The target is an ECF sigma factor, or possibly one domain of it: MVSTANGIKGTSDNYDLAYSSSKELFTSCLEARERWFQTRERVNAYKLTEGAKTQKFNESVSSTKDPDTMRTVDIRLMLEEDEKRAANAYDKLKETCEYVLYGRNGDSGLSSLVGEDAANIIKFHYIHGMTYEQTASVLCMSIASIFKYARIACETCDTYGLQRVAAGQGIANA

We start from this 78-residue minibinder: SELKKQVEELQEFLEDFLEYLEEKYGEDAIADADILVKKGEPPAVIIKTKDGKVIKIKEPVEDPEEWDKIYDEITKNN

A model of the two together, with the target as the first chain:
Amino acid sequence: MVSTANGIKGTSDNYDLAYSSSKELFTSCLEARERWFQTRERVNAYKLTEGAKTQKFNESVSSTKDPDTMRTVDIRLMLEEDEKRAANAYDKLKETCEYVLYGRNGDSGLSSLVGEDAANIIKFHYIHGMTYEQTASVLCMSIASIFKYARIACETCDTYGLQRVAAGQGIANA
Amino acid sequence: SELKKQVEELQEFLEDFLEYLEEKYGEDAIADADILVKKGEPPAVIIKTKDGKVIKIKEPVEDPEEWDKIYDEITKNN
């Protein structure tokens, strides 16, 4: 449709803002964090049992096939690669959420439109995985205020769109 | 600005502290951490442990011996 050859397009960090709602983005970040932690737990559990496991699988090799050296996959390396991919996916979503919350230079975004309390709630709950109770404690706010400002944050993003919010381009609360 | 400098100092402390803890005590010691910035208050490091305890550290700590003491307080059964 439009030639958008403005000089800044794609300049930075490839923020993917093609979400149907702000809650979809924020929830995706939290889910990516949970997936990363699950893969980390698998690596740690495997390490704890690595010395205790018997070598049962080594006995099952038949000599009827080529002596192909890749009869088993190094399970630990595979689990560590899965964890690294999950961590990278979370990091990208975290950076995208931070861009929406604060903008490119940290002086715009959702925080500039609806205040730092709302931005802090989204950060600690969706990016860092704290419960709303933990978030309330950290921010010294009532749980009712937490729900109120979380709703305002999401409604603001959905009203103006993630790209405009990241740029600080909504109805300012001035 | 003074605030930006304070936040940068806390971020550097947090990065060094987390790296030290991971090396000495393992990667599961801290579940998450970030800097809290709120008007009318100095910035602070917020740390969440794996067992769900949340603590706030208001000043950079540069002595590794103090880092061990902080870790002991974090992981102490309460």

The site is mostly helical. The binder's first strand lies along the target's Asn120, Lys123 and His128, while its other strands reach toward Met130 and Gln134. The target's Phe124, Val138 and Leu139 offer a hydrophobic patch, and its Arg33 a positive charge. Every structure and every change in binding we discuss is computed; none is measured. Each step edits the best design so far, which we call the incumbent.

We begin with Asp34 to Tyr and Lys39 to Arg, a pair predicted to be strongly affinity-reducing. In the binder's first strand, Asp34 forms a salt bridge with the target's Lys123 and a hydrogen bond with His128. Lys39, in a loop, hydrogen-bonds through its backbone to the target's Glu116. The variant has no reliable pose. Tyrosine cannot keep the salt bridge, a plausible cause, though neither edit is isolated.

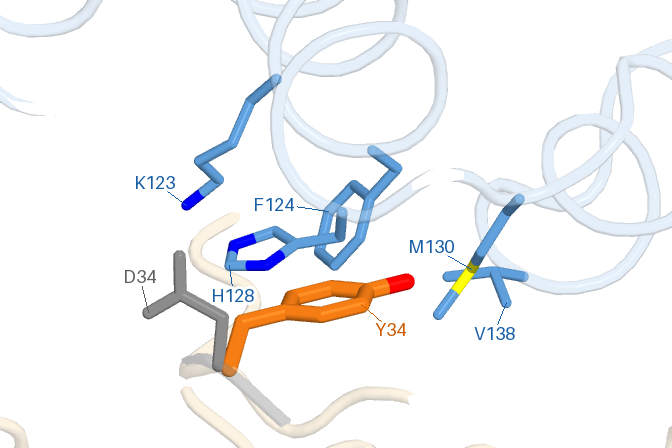
Asp34 to Tyr, overlaid on the earlier pose near the target's Lys123 and His128, with the old side chain gray, the new one orange and target residues blue. The close-ups each come from a single predicted structure, whose polar contacts are dashed; a bond that most other predictions lack is treated as absent in the text.

After Glu27 to Asp, Asp32 to Trp, Ala33 to Val and Leu36 to Ser, the binder is expected to lose much affinity relative to the incumbent. Its Glu27 and Ala33 only graze the target. But Asp32, in a loop, pairs with the target's Arg33 and hydrogen-bonds to His128, while Leu36 covers the hydrophobic patch. Removing both a charge and a nonpolar anchor may be why no convincing pose emerges.

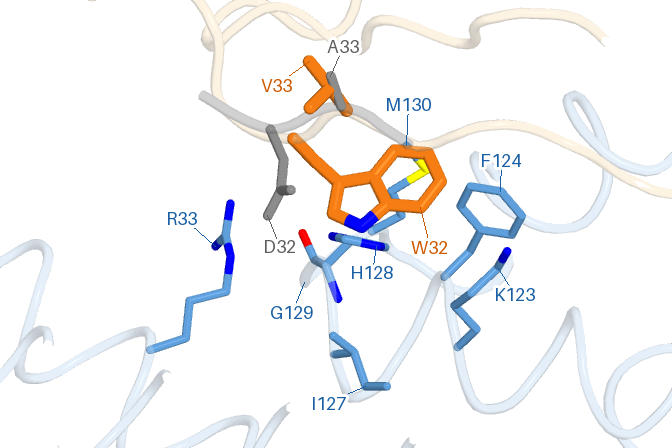
Asp32 to Trp and Ala33 to Val, overlaid on the earlier pose near the target's Arg33 and His128.

For the complex, Ile30 to Ala with Lys48 to Ile is predicted to enhance affinity greatly. The binder's position 30 makes no lasting contact either way. Lys48, in the second strand, hydrogen-bonds to the backbone of the target's Gly129 but sits near the like-charged Arg33. Isoleucine gives up that bond, removes the repulsion, and rests against both Met130 and His128. That trade probably explains the gain, and we carry both edits forward.

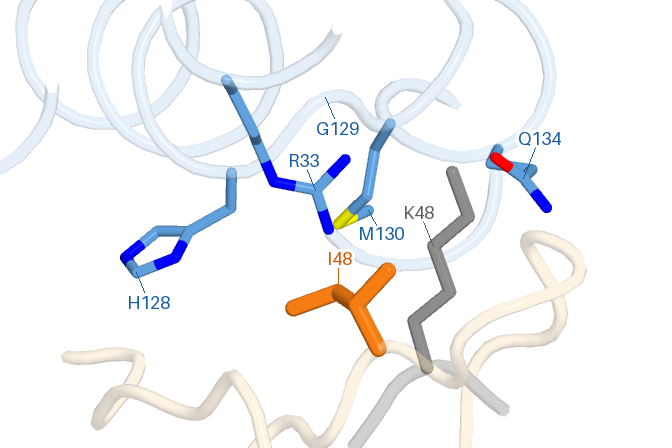
Lys48 to Ile, beside the target's Arg33, His128, Gly129 and Met130.

Given Asp32 to Glu, Asp34 to Asn, Lys38 to Arg and Glu41 to Met, we would expect much diminished binding. The pose becomes uncertain, although most of these edits look conservative. Glutamate lengthens the binder's reach toward the target's Arg33, and asparagine removes the charge facing Lys123. Arginine reshapes a side chain that pairs with the target's Asp117, while Glu41 only brushes Cys140. Polar contacts may need exact geometry here.

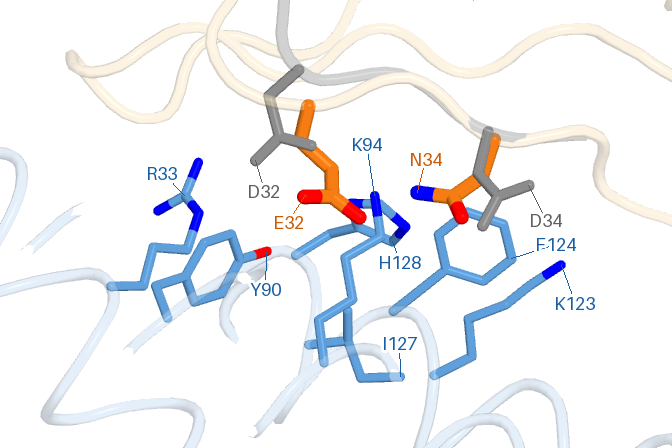
Asp34 to Asn and Asp32 to Glu, overlaid on the earlier pose near the target's Arg33, Lys123 and His128.

Next come Asp28 to Asn, Asp32 to Asn, Ala33 to Glu and Leu36 to Lys, which we annotate as strongly affinity-reducing in prediction. Neutralizing the binder's Asp28 should ease repulsion from the target's Glu83. However, neutralizing Asp32 forfeits the Arg33 salt bridge, and Lys36 brings a charge to the hydrophobic patch. Either could explain the lack of a dependable pose.

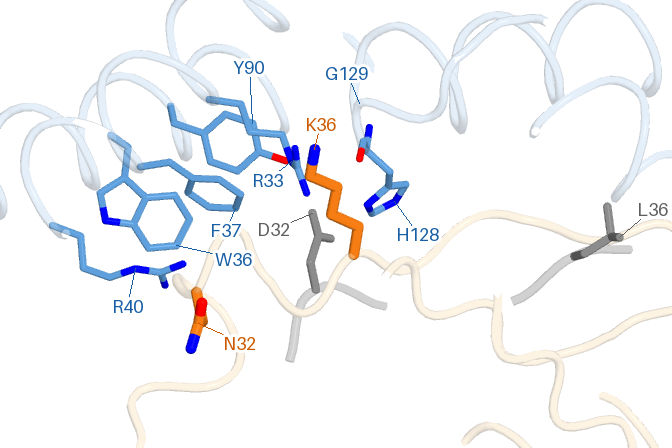
Leu36 to Lys and Asp32 to Asn, overlaid on the earlier pose, with the target's Arg33, Phe37 and His128 drawn.

After Glu41 to Leu and Lys50 to Glu, the binder shows a large computed loss in affinity. Both are loop positions: Glu41 just reaches the target's Cys140, and Lys50 has no stable partner. The variant cannot be placed with confidence, and the old contacts don't tell us why.

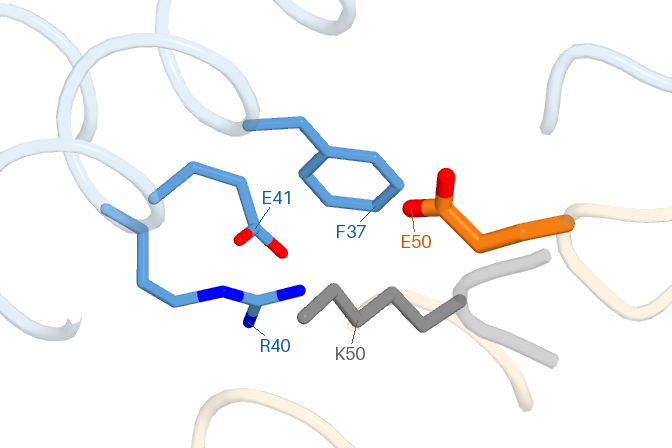
Lys50 to Glu, overlaid on the earlier pose near the target's Phe37 and Arg40.

The variant with Gln11 to Glu and Glu41 to Leu is predicted to reduce affinity sharply. Position 11, in the binder's helix, stays clear of the target, and Leu41 skims Cys140 much as glutamate does. The binder adopts a different pose, which these local contacts don't explain.

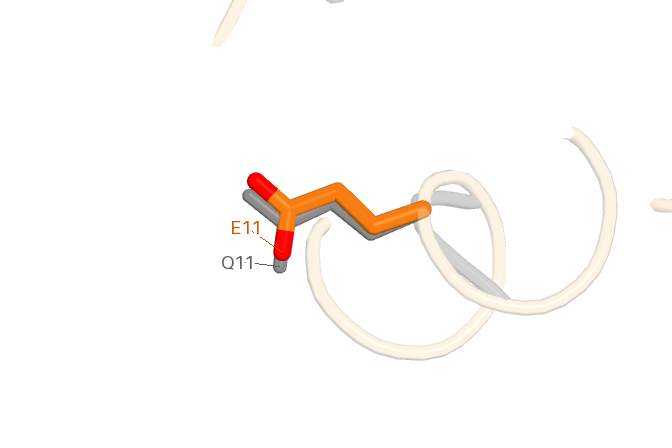
Gln11 to Glu, with the old binder overlaid on the new pose and no target residue near enough to draw.

Given Asp32 to Phe, Ile46 to Met, Ile48 to Leu and Lys50 to Gly, expected binding is greatly diminished. Phe32 lies against the target's Phe124 and His128 but sacrifices the salt bridge and hydrogen bond. Met46 keeps its predecessor's partners, Phe124 and Val138; Leu48 loses His128; and position 50 remains free. The pose shifts, and the binder's Asp34 no longer nestles against Lys123 and Phe124. Aromatic packing seems a poor substitute for those polar bonds.

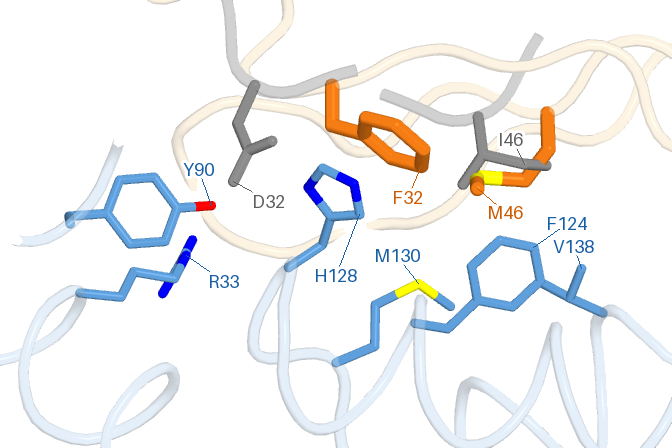
Ile46 to Met and Asp32 to Phe, among the target's Arg33, Phe124, His128 and Val138.

Now take Gln11 to Glu, Ala30 to Val, Lys50 to Glu and Lys76 to Ser, a set predicted to be affinity-enhancing. Only Glu50 engages the target, forming a salt bridge with Arg40 and leaning on Phe37, which the binder's Ala31 now also touches. An acid facing arginine is the likeliest benefit. Yet Glu50 fared badly alongside Leu41, so its company appears to matter. All four edits join the incumbent.

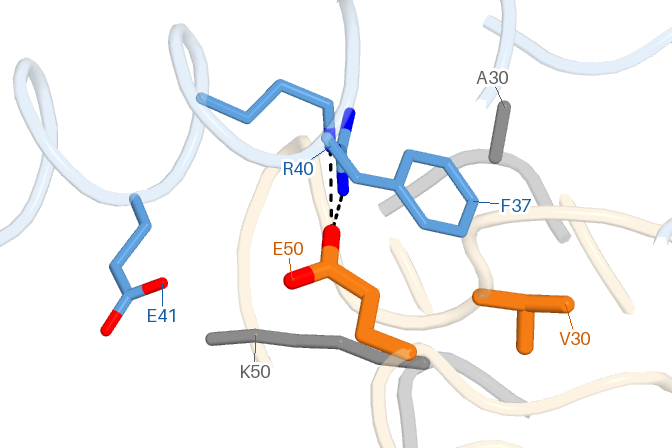
Lys50 to Glu and Ala30 to Val, near the target's Phe37 and Arg40.

After Lys39 to Tyr and Lys53 to Glu, predicted affinity falls far below the incumbent's, with no trustworthy pose. The binder's Lys53, in the third strand, has no regular partner. Lys39 lies against the target's Glu116 and bonds to it through the backbone. Tyrosine and arginine have both accompanied losses here, so lysine's slim, flexible shape may matter.

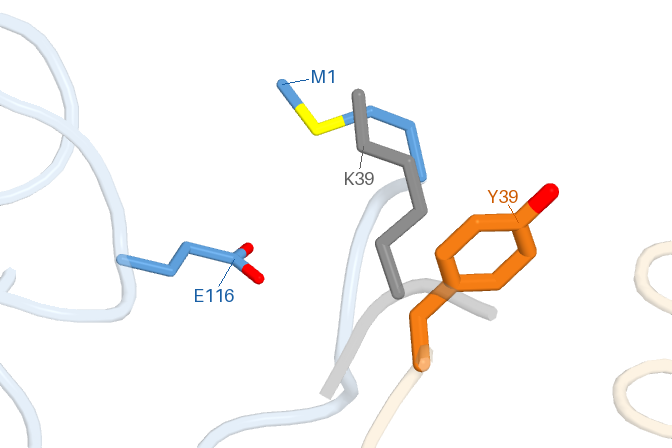
Lys39 to Tyr, with the target's Met1 and Glu116.

For the complex, Leu18 to Phe, Asp28 to Glu, Ile48 to Leu and Glu50 to Ala make a strongly affinity-reducing change, by prediction. The binder's position 18 stays out of contact. Both Asp28 and Glu50 pair with the target's Arg40 in the incumbent, and now both bridges go: Glu28 barely reaches it, and Ala50 touches nothing steadily. Leu48 again loses His128. Leaving Arg40 unpaired is probably costly.

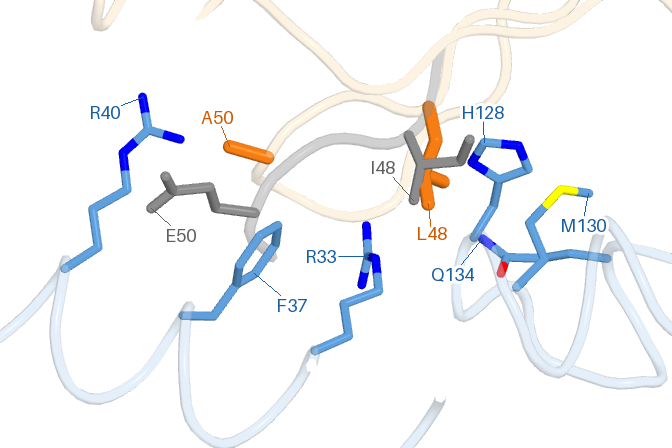
Ile48 to Leu and Glu50 to Ala, with the target's Phe37, Arg40, His128 and Met130.

Given Asp28 to Gln and Val54 to Asn, modelled binding is much diminished. Gln28 still touches the target's Arg40 but has no charge to pair with it. In the third strand, Val54 sits on the target's Met130 and Gln134, whereas the polar Asn54 meets Val138 instead. The binder's Gly52 also loses its backbone bond to Gln134. Either edit could be responsible.

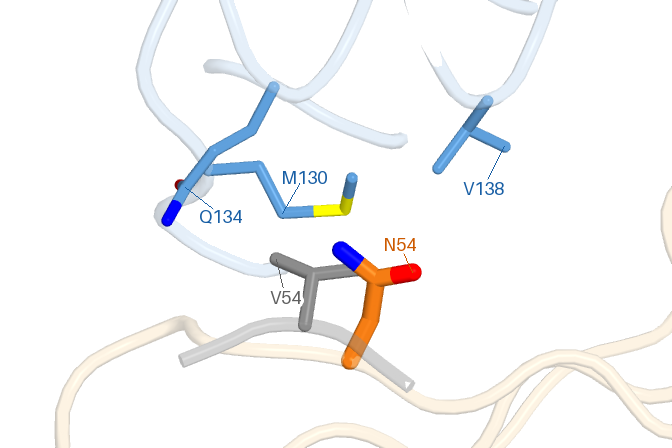
Val54 to Asn, near the target's Met130, Gln134 and Val138.

We then try Asp32 to Asn and Ile48 to Pro, for which the predicted annotation is strongly affinity-reducing. No clear pose survives. Asparagine again removes the charge facing the target's Arg33. Proline, lacking a backbone amide hydrogen, may distort the binder strand that holds Ile48 against His128 and Met130.

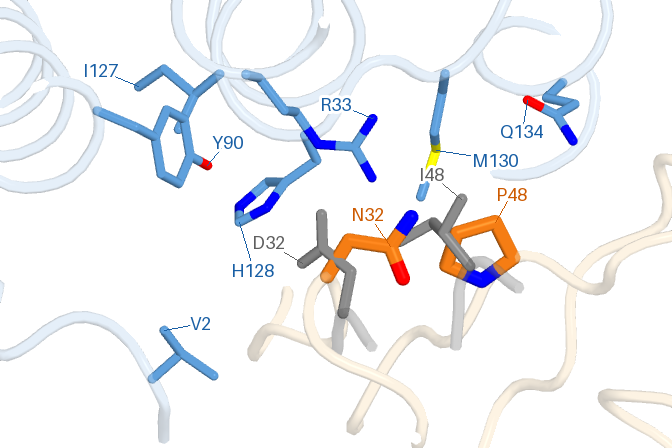
Asp32 to Asn and Ile48 to Pro, with the target's Arg33, His128 and Met130.

After Asp28 to Leu and Asp34 to Trp, the binder is expected to suffer a large loss in affinity, and its placement is uncertain. Hydrophobic side chains replace the acids that pair with the target's Arg40 and Lys123. Although Asp34 lies near the target's acidic Glu98, its salt bridge seems worth that repulsion.

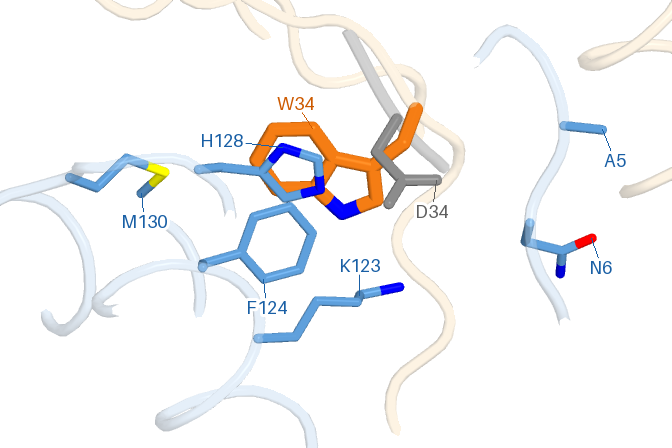
Asp34 to Trp, overlaid on the earlier pose near the target's Lys123, Phe124 and His128.

The variant with Glu41 to Leu and Gly52 to Asn is predicted to enhance affinity. Leu41 now settles against the target's Leu139 and Cys140, while the binder's Leu36 trades Leu139 for Val138. Asn52 keeps glycine's backbone hydrogen bond to the target's Gln134 and adds another through its side chain. Both plausibly help, but Leu41 appeared in two earlier losses, so any benefit seems to depend on context. We keep both edits.

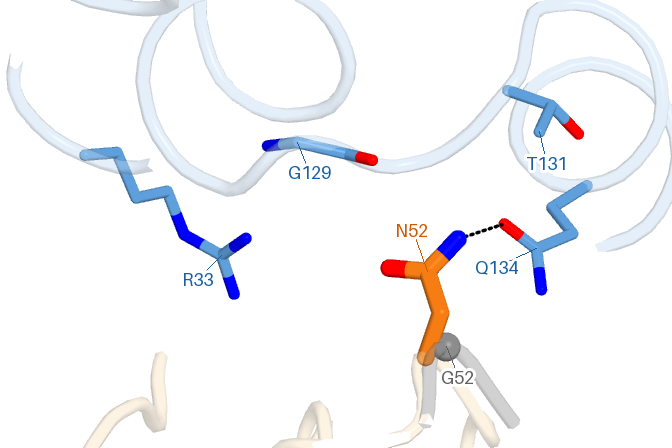
Gly52 to Asn, near the target's Thr131 and Gln134.

That gives us the best design overall, with a confidently modelled interface and predicted binding far better than at the start: SELKKQVEELEEFLEDFLEYLEEKYGEDAVADADILVKKGLPPAVIIITEDNKVIKIKEPVEDPEEWDKIYDEITSNN

It carries Gln11 to Glu, Ile30 to Val, Glu41 to Leu, Lys48 to Ile, Lys50 to Glu, Gly52 to Asn and Lys76 to Ser.

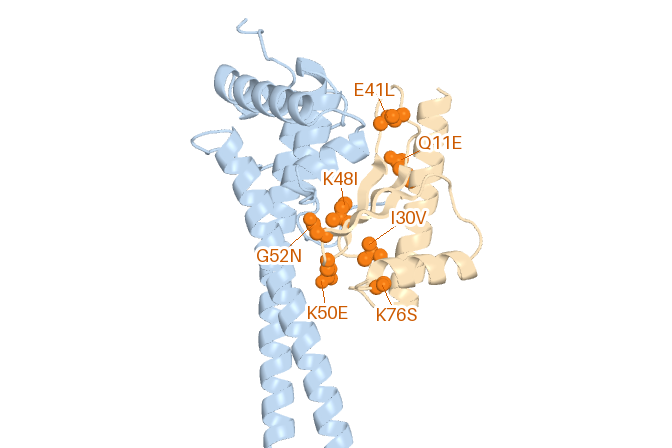
The whole final complex, with the target pale blue, the binder pale orange and side chains that differ from the start as orange spheres.

So what does this target want? Since edits always come in groups, each preference is an inference. The predictions favor acids facing its basic residues: the binder's Asp32 at Arg33, Asp34 at Lys123, and Asp28 and Glu50 at Arg40. They favor aliphatic side chains on its nonpolar surfaces: Leu36 and Ile46 at Phe124, Ile48 and Val54 at Met130, and, in this setting, Leu41 at Leu139 and Cys140.

Around that core, they favor the binder's Asn52 bonding to the target's Gln134, Lys38 pairing with Asp117, and the backbone bonds from Ile35, Val37 and Lys39 to Lys123, Asn120 and Glu116. They argue against neutralizing or enlarging the three aspartates, putting polar residues at binder positions 36 or 54, replacing Lys39, and exchanging Ile48 for lysine, leucine or proline.